# Mutations in a nanobody against a formylmethanofuran dehydrogenase subunit E domain protein

The target is the formylmethanofuran dehydrogenase subunit E domain-containing protein from Campylobacterales.

Target sequence: MIYPEFFNNIETIKLQDKLANFLGTFQNGEVEFSYLDIVKSAGHSCPTVTGAYLMTLEGLKALYPNEIPQRGDIFVEFKEDSNEGVAGVIANVITQITGATETFGFKGIGSNFSRNGLMEFNANISSSVKFTRQDNGNSIEVNYNPNCIPGNPLQQELMQKIMQGIATAEEKISFGKLWQQRVENIFANIDKVITIK

Starting nanobody, with residues numbered sequentially along the chain: QVQLQESGGGLVQAGGSLRLSCAASGTDFNIILWGWYRQAPGKERELVAGIFRSGRTFYADSVKGRFTISRDNAKNTVYLQMNSLKPEDTAVYYCAVIARNRGGGGRTYTYWGQGTQVTVSS

Co-folded model of the target and the binder:
Amino acid sequence: MIYPEFFNNIETIKLQDKLANFLGTFQNGEVEFSYLDIVKSAGHSCPTVTGAYLMTLEGLKALYPNEIPQRGDIFVEFKEDSNEGVAGVIANVITQITGATETFGFKGIGSNFSRNGLMEFNANISSSVKFTRQDNGNSIEVNYNPNCIPGNPLQQELMQKIMQGIATAEEKISFGKLWQQRVENIFANIDKVITIK
Amino acid sequence: QVQLQESGGGLVQAGGSLRLSCAASGTDFNIILWGWYRQAPGKERELVAGIFRSGRTFYADSVKGRFTISRDNAKNTVYLQMNSLKPEDTAVYYCAVIARNRGGGGRTYTYWGQGTQVTVSS
């Protein structure tokens, strides 16, 4: 599998998963997600998947400033409904990293380790996403706005040629490179695209 | 809509106990998170305890080991058992919920009770 080299330079997200520890999956429940892991699950790398990864990375740092984030202990709220905009794409990424689901996740063992009931859409919050720790009730809200990081102007023209079936092999490669250049530029400008409150 | 009715406040001597109750009523709502908050005169309202829909609970450090939150889902009621009360626990105690109101477009809202006075004498 060959992918853009910059994927290897992206800060990973480390969590402790007490269910994984209980079931003998990972020693001490320690788990690490790379951007590449998320891209494999999402099926592509784009500004939306990038944003979901960054909101989780930066959000969990703010929520757990001196601690390892606890996978399965994070309640997630979305301002949009699941079928609005890109909220569903973002939610799928957040589920992969945090284990939180609305309804379809693991129901737990007794009163422990549930993954359902940890995600709510159409919430009355001011930001795009709100993360809340279940162990102390602390929360933070996160917004993502990539508009200050524009794509290359040629992307739209190349996309049209590809969709019309008239793009050369070189033009197809060029489109993919330009697409990933914007993603790389977003990762280089986290403080411009992520707002935490 | 959701209405919250608090009860159980009053005057108690230091070292004593009180049990607060908060009943939620209304139509077509689902509670996601119960919370107890308190506000002393001249201070900001602070979180005391909460219980998530999952049943997981949390407490402020100042009350851990002394206060216990619990609920009765059949009655839509949350309780706060307050033991070993101290004068610094004196405050108006508020019940709050985050709930989804299906008749209100399916959005979640935060609902607040009116508050109940707890006074702990030394």

Every structure and every outcome below was computed with a model that judged the interface; nothing was measured in a laboratory.

1. The first candidate carried one mutation, I32V, in CDR1 of the nanobody. I32 packed against F75 and E120 of the target. The candidate was predicted to bind far worse, so the starting nanobody remained the working design. The model could not place V32 with confidence. Valine is also hydrophobic and only slightly smaller than isoleucine, so the contacts do not explain why the predicted loss was so large.

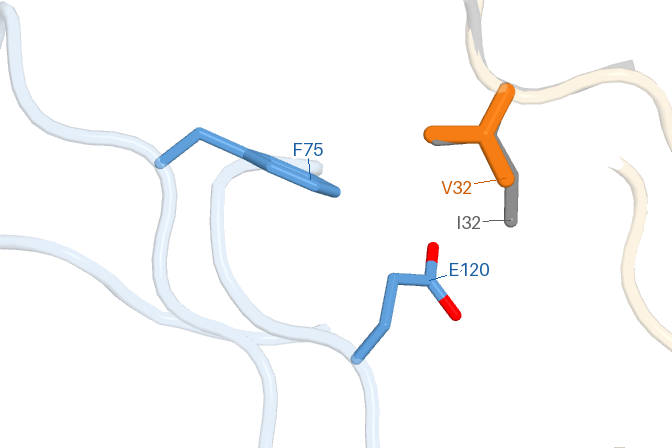
Close-up of I32V laid onto the earlier design's pose, with the old side chain in gray, the new one in orange and target residues F75 and E120 in blue. Here and below, any dashes link polar atoms that lie close in one sampled model; the description keeps to bonds found in a majority of the models.

2. The next candidate combined N30R in CDR1 with R56K in CDR2. N30 had no steady contact with the target, while R56 formed a salt bridge with D73 and packed on Q134. Predicted affinity increased, and both mutations entered the working design. K56 kept the salt bridge and the packing, as a residue of the same charge might. R30 gained a salt bridge with the target's E120, where opposite charges attract. That new contact is a plausible source of the gain, but the two mutations were not tested apart.

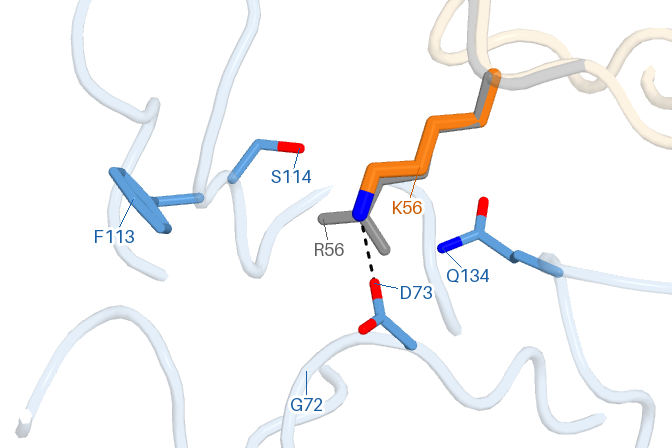
Close-up of R56K, with target residues G72, D73, F113, S114 and Q134.

3. T108L changed a CDR3 residue with several roles. The backbone of T108 hydrogen-bonded with the backbone of N122, its side chain hydrogen-bonded to the backbone of N124, and it packed on A123. With leucine there, the candidate was predicted to bind far worse, and the mutation was dropped. No reliable position emerged for L108. Leucine's side chain cannot form hydrogen bonds, so losing the one to N124 is a possible cost.

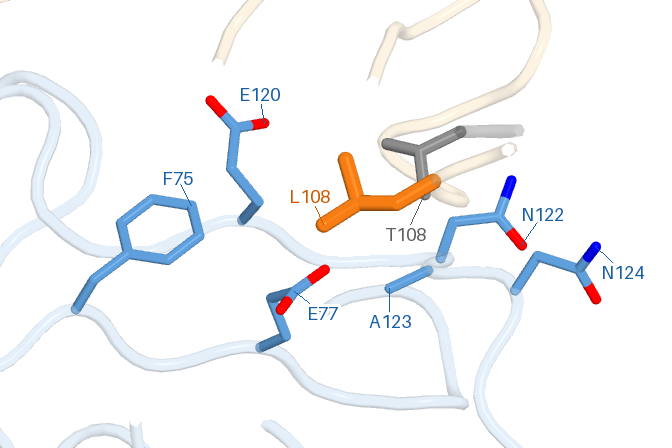
Close-up of T108L laid onto the earlier design's pose, with target residues F75, E77, E120, N122, A123 and N124.

4. I32F and T108Y were tried together. I32 still packed on F75 and E120, and T108 still held N122, A123 and N124. Predicted affinity decreased sharply, leaving the working design unchanged. Neither new side chain was placed with confidence. Both are bulkier than the residues they replaced, so crowding is one possible cause, though the pair cannot show which mutation mattered more.

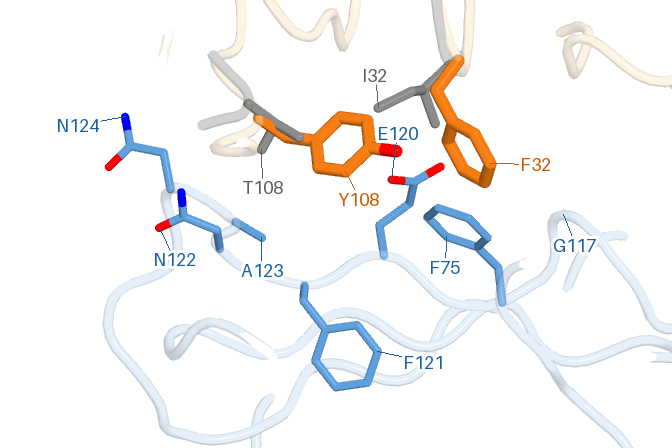
Close-up of T108Y and I32F laid onto the earlier design's pose, with target residues F75, G117, E120, F121, N122, A123 and N124.

5. This candidate joined I32P, F58Y and T108L. The contacts of I32 and T108 were as before; F58, in CDR2, packed on D135, N136 and G137. The trio was predicted to bind far worse and was not kept. The model gave no trustworthy placement for any of the three new residues. T108L had already been predicted far worse alone, so it may have contributed here, but the shares of P32 and Y58 remain unknown.

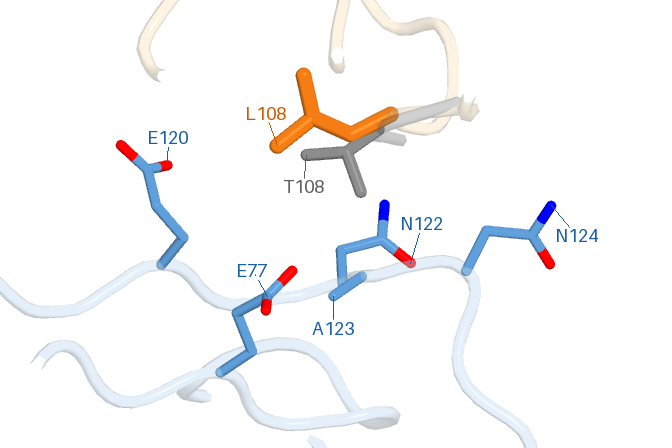
Close-up of T108L laid onto the earlier design's pose, with target residues E77, E120, N122, A123 and N124.

6. S54N was a single mutation in CDR2, where S54 hydrogen-bonded to the target's Q134. The candidate was predicted to bind better, and N54 joined the working design. N54 kept the hydrogen bond to Q134 and added one to S114. Asparagine's longer, polar side chain probably lets it serve both polar neighbors.

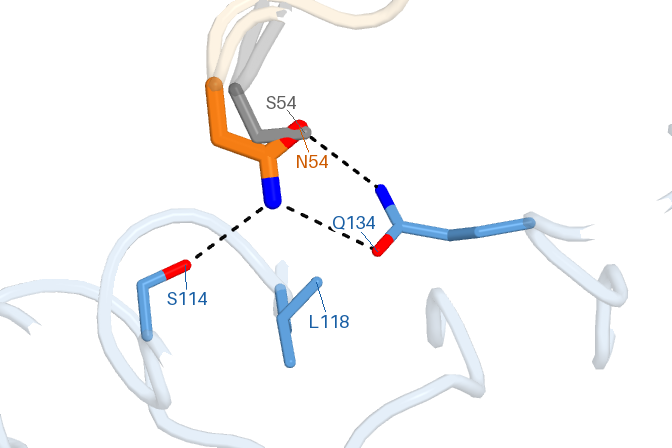
Close-up of S54N, with target residues S114, L118 and Q134.

7. Three mutations came together here: F58R in CDR2, and G106T and R107F in CDR3. F58 packed on D135, N136 and G137; G106 made only slight contact with N122; R107 packed on N122 and N124. Predicted affinity fell by a large margin, and the working design stood. None of the new residues had a dependable pose. The swap removed an aromatic ring at 58 and a polar, charged group beside two asparagines at 107. Either could plausibly hurt, but the trial does not separate them.

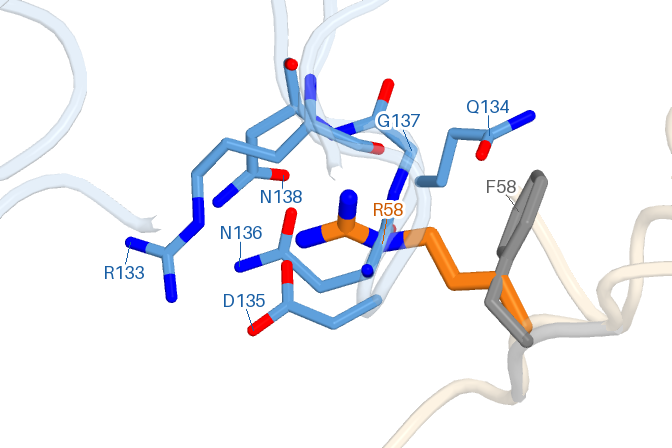
Close-up of F58R laid onto the earlier design's pose, with target residues R133, Q134, D135, N136, G137 and N138.

8. I32V returned, now paired with R107L. I32 packed on F75 and E120, and R107 on N122 and N124. This candidate, too, was predicted to bind far worse, and neither mutation was adopted. Both replacements lacked a confident placement. I32V had brought a similar predicted drop alone, so the effect of R107L is unclear, though leucine offers the two asparagines nothing polar.

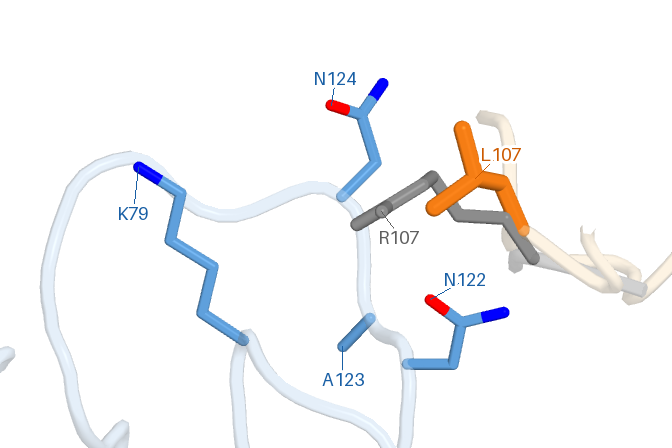
Close-up of R107L, with target residues K79, N122, A123 and N124.

9. The next pair, I98R and T108D, lay in CDR3. I98 made only slight contact with the target's E77, while T108 kept its contacts with N122, A123 and N124. The prediction was far worse binding, so the working design did not change. Neither R98 nor D108 could be placed reliably. Aspartate's charge may suit packing against A123 poorly, but the pair leaves the separate effect of I98R open.

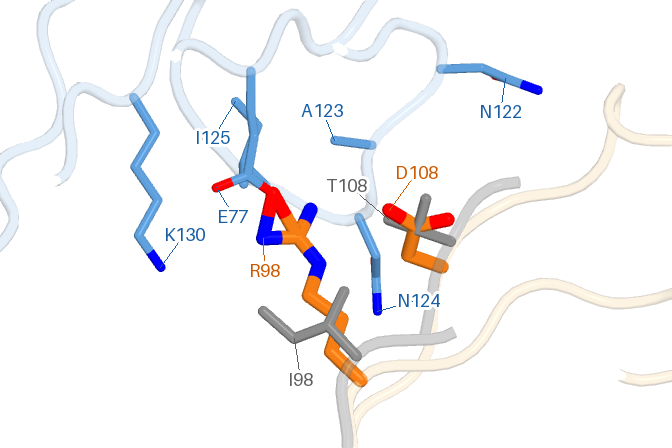
Close-up of T108D and I98R, with target residues E77, N122, A123, N124, I125 and K130.

10. R30K and R107H were combined next. R30 held its salt bridge with E120, and R107 packed on N122 and N124. The candidate was predicted to bind worse, though not drastically so, and both arginines stayed. K30 had no steady contact despite its positive charge, and H107 packed on N122 alone. The lost salt bridge and the reduced packing both fit the decrease, and their shares cannot be told apart.

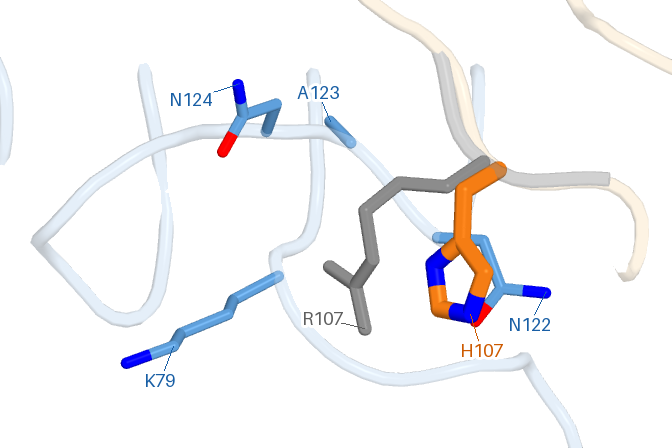
Close-up of R107H, with target residues K79, N122, A123 and N124.

11. F52N in CDR2 was joined by I98Y in CDR3. F52 packed on F75, T132 and Q134, whereas I98 barely met E77. Predicted affinity decreased greatly, and the working design was retained. No confident pose was found for either new residue. Trading an aromatic ring for a small polar group beside F75 is a likely cost, but I98Y may also have played a part.

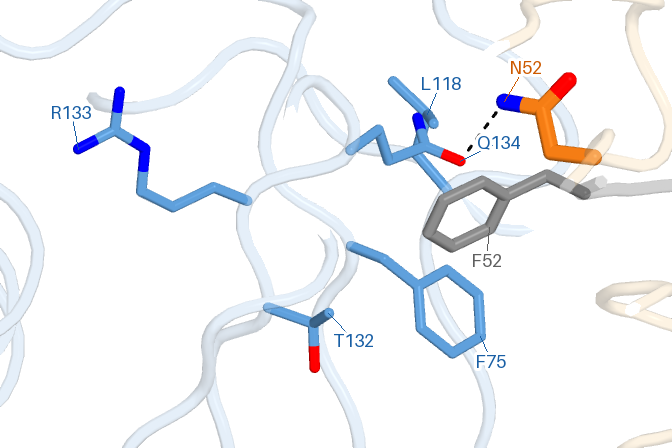
Close-up of F52N, with target residues F75, L118, T132, R133 and Q134.

12. I32P came back alongside Y109E in CDR3. I32 packed on F75 and E120; Y109 touched N124 only lightly. The candidate was predicted to bind far worse and was set aside. Yet P32 kept the packing on F75 and E120, and E109 kept the light touch on N124. The changes lay elsewhere: R30 formed a salt bridge with E102, R100 exchanged its salt bridge with E120 for one with D81, and the side chain of T108 hydrogen-bonded to the backbone of F121 instead of N124. This rearrangement may underlie the result, but the contacts do not show which mutation caused it.

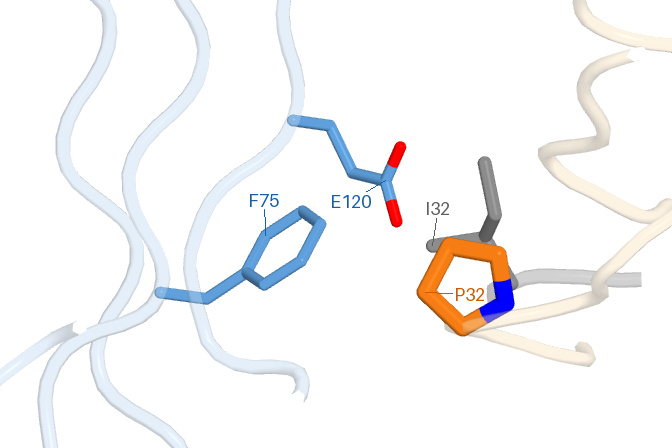
Close-up of I32P, with target residues F75 and E120.

13. T108S tested a smaller residue at the position that bonded with N122 and N124 and packed on A123. It was predicted to bind worse, and T108 remained. The backbone of S108 hydrogen-bonded with the backbones of N122 and N124, but the packing on A123 and the side chain's own hydrogen bond were gone. Serine lacks threonine's methyl group, which probably explains the lost packing.

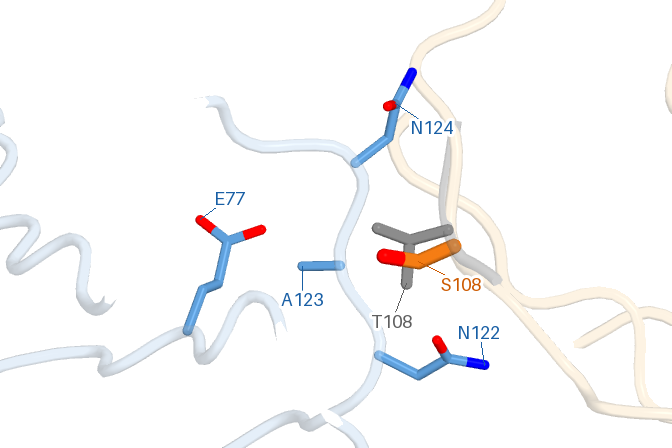
Close-up of T108S, with target residues E77, N122, A123 and N124.

14. I32P, W34M and T108L formed the next candidate. I32 packed on F75 and E120, W34 in CDR1 had no steady contact with the target, and T108 held N122, A123 and N124. Predicted affinity increased, and all three mutations were carried forward. P32 kept its predecessor's packing, and M34 still made no steady contact. L108 packed on E120 and A123 while its backbone bonded with those of N122 and N124; I98 now packed on F75, and the backbone of G106 hydrogen-bonded to N122. The wider packing from leucine's larger hydrophobic side chain may have helped. Since T108L alone was predicted far worse, its value seems to depend on its surroundings.

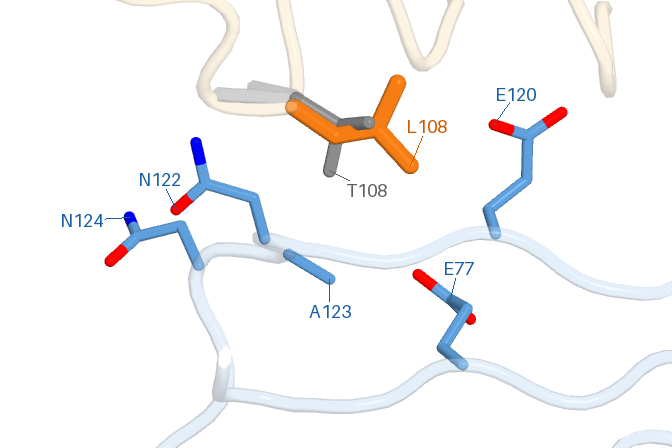
Close-up of T108L, with target residues E77, E120, N122, A123 and N124.

15. F58M and Y109A each removed an aromatic ring. F58 packed on N136 and G137, and Y109 on N124. The pair was predicted to bind far worse, so both rings stayed in the working design. The model was unsure where either new residue would sit. Loss of aromatic packing is a reasonable suspicion, but the mutations were not separated.

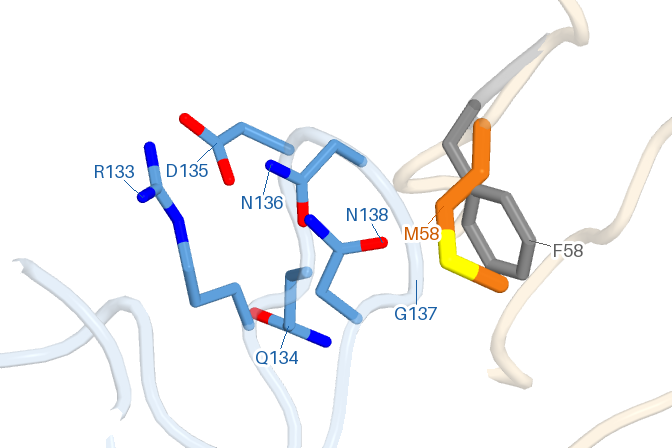
Close-up of F58M laid onto the earlier design's pose, with target residues R133, Q134, D135, N136, G137 and N138.

16. I98R was tried again, this time with Y109E. I98 packed on F75, and Y109 on N124. The candidate was predicted to bind better and became the working design. R98 formed a salt bridge with E77, and its side chain hydrogen-bonded to the backbone of N124; E109 made only slight contact with N124. L108 also packed on E77, while G106 and R107 each lost a hydrogen bond to N122. The attraction between R98 and E77 probably outweighed those losses, though Y109E may have contributed.

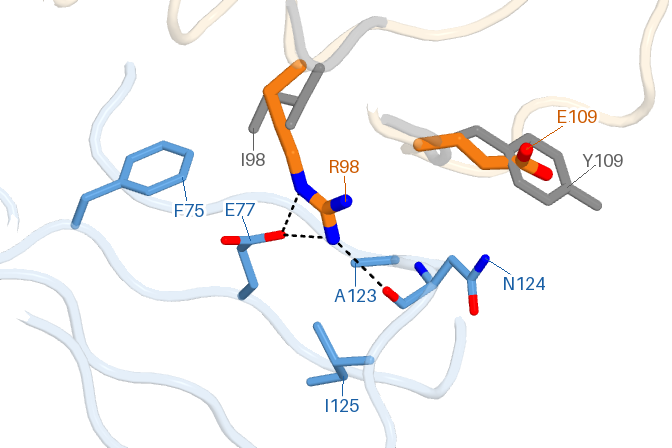
Close-up of I98R and Y109E, with target residues F75, E77, A123, N124 and I125.

17. F52Q, T57N and R107K were made together. F52 packed on F75 and Q134, T57 in CDR2 lightly touched Q134 and D135, and R107 packed on N122 and N124. The model predicted far worse binding, and none was kept. Q52 packed on and hydrogen-bonded to Q134 but lost F75, whereas K107 matched the old packing. Nearby, N54 lost its hydrogen bond to Q134, K56 its packing there, and R98 its bond to the backbone of N124. Losing the aromatic contact with F75 is a likely contributor.

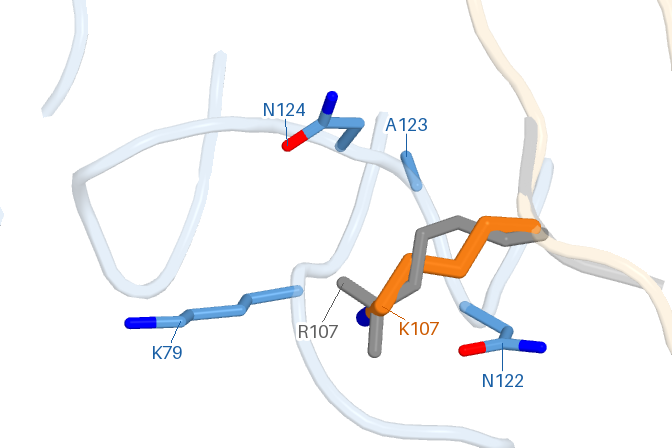
Close-up of R107K, with target residues K79, N122, A123 and N124.

18. R107K was then tested alone, again replacing an arginine that packed on N122 and N124. Predicted affinity was essentially unchanged, so R107 was retained. K107 packed on the same two asparagines, consistent with its similar length and equal charge. The large predicted drop in the preceding trio therefore probably came from F52Q, T57N or both.

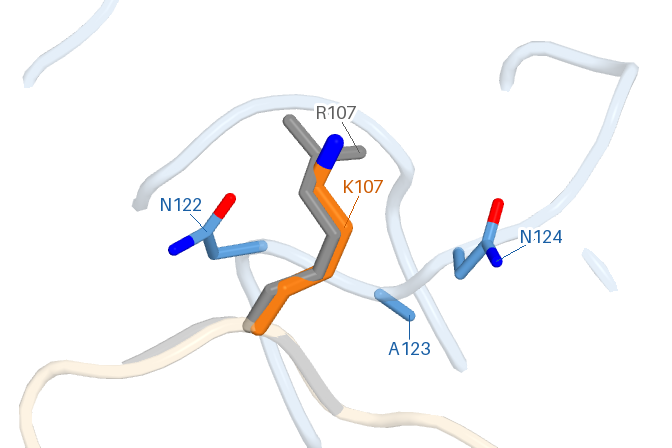
Close-up of R107K, with target residues N122, A123 and N124.

The overall best was the candidate with I98R and Y109E. It also carried N30R, I32P, W34M, S54N, R56K and T108L, and was predicted to bind far better than the starting nanobody.

Final design: QVQLQESGGGLVQAGGSLRLSCAASGTDFRIPLMGWYRQAPGKERELVAGIFRNGKTFYADSVKGRFTISRDNAKNTVYLQMNSLKPEDTAVYYCAVRARNRGGGGRLETYWGQGTQVTVSS

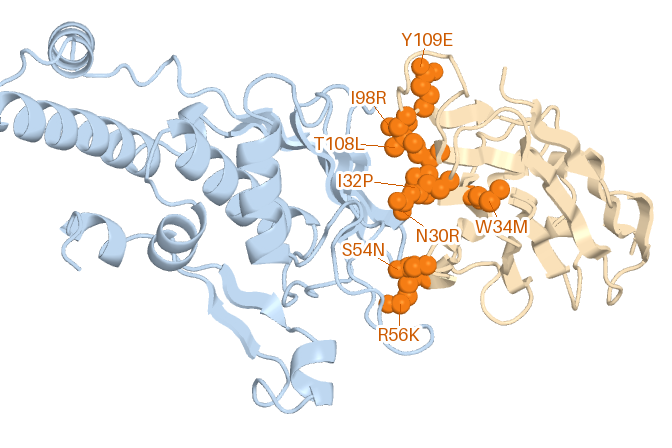
The whole final complex, with the target in pale blue, the binder in pale orange and the side chains that differ from the start as orange spheres.

## What this target wants from a binder

The predictions favor aromatic residues at binder positions 52 and 58. F52 packs on the target's F75 and Q134, and F58 on N136 and G137. Every replacement tried at either position was predicted far worse, though always alongside other mutations.

They also favor positive charge facing the target's acidic residues. In the final model, R98 pairs with E77 and R100 with E120. R30 paired with E120 when introduced, but that bridge is absent from the final interface, so its lasting role is uncertain. At 54, a polar side chain able to reach both S114 and Q134 is favored, and this comes from a single mutation tested alone.

Position 107 suits a long, positively charged side chain beside N122 and N124: arginine and lysine were predicted about equal, while candidates with histidine, leucine or phenylalanine did worse in combination with other changes.

Positions 32 and 108 depend on context. Proline at 32 and leucine at 108 belong to the best design, yet each also appeared in candidates predicted far worse. Valine at 32 and serine at 108 were unfavorable alone. The predictions therefore advise against judging either position in isolation, and against giving up the aromatic contacts at 52 and 58 or the charge pairs with E77 and E120.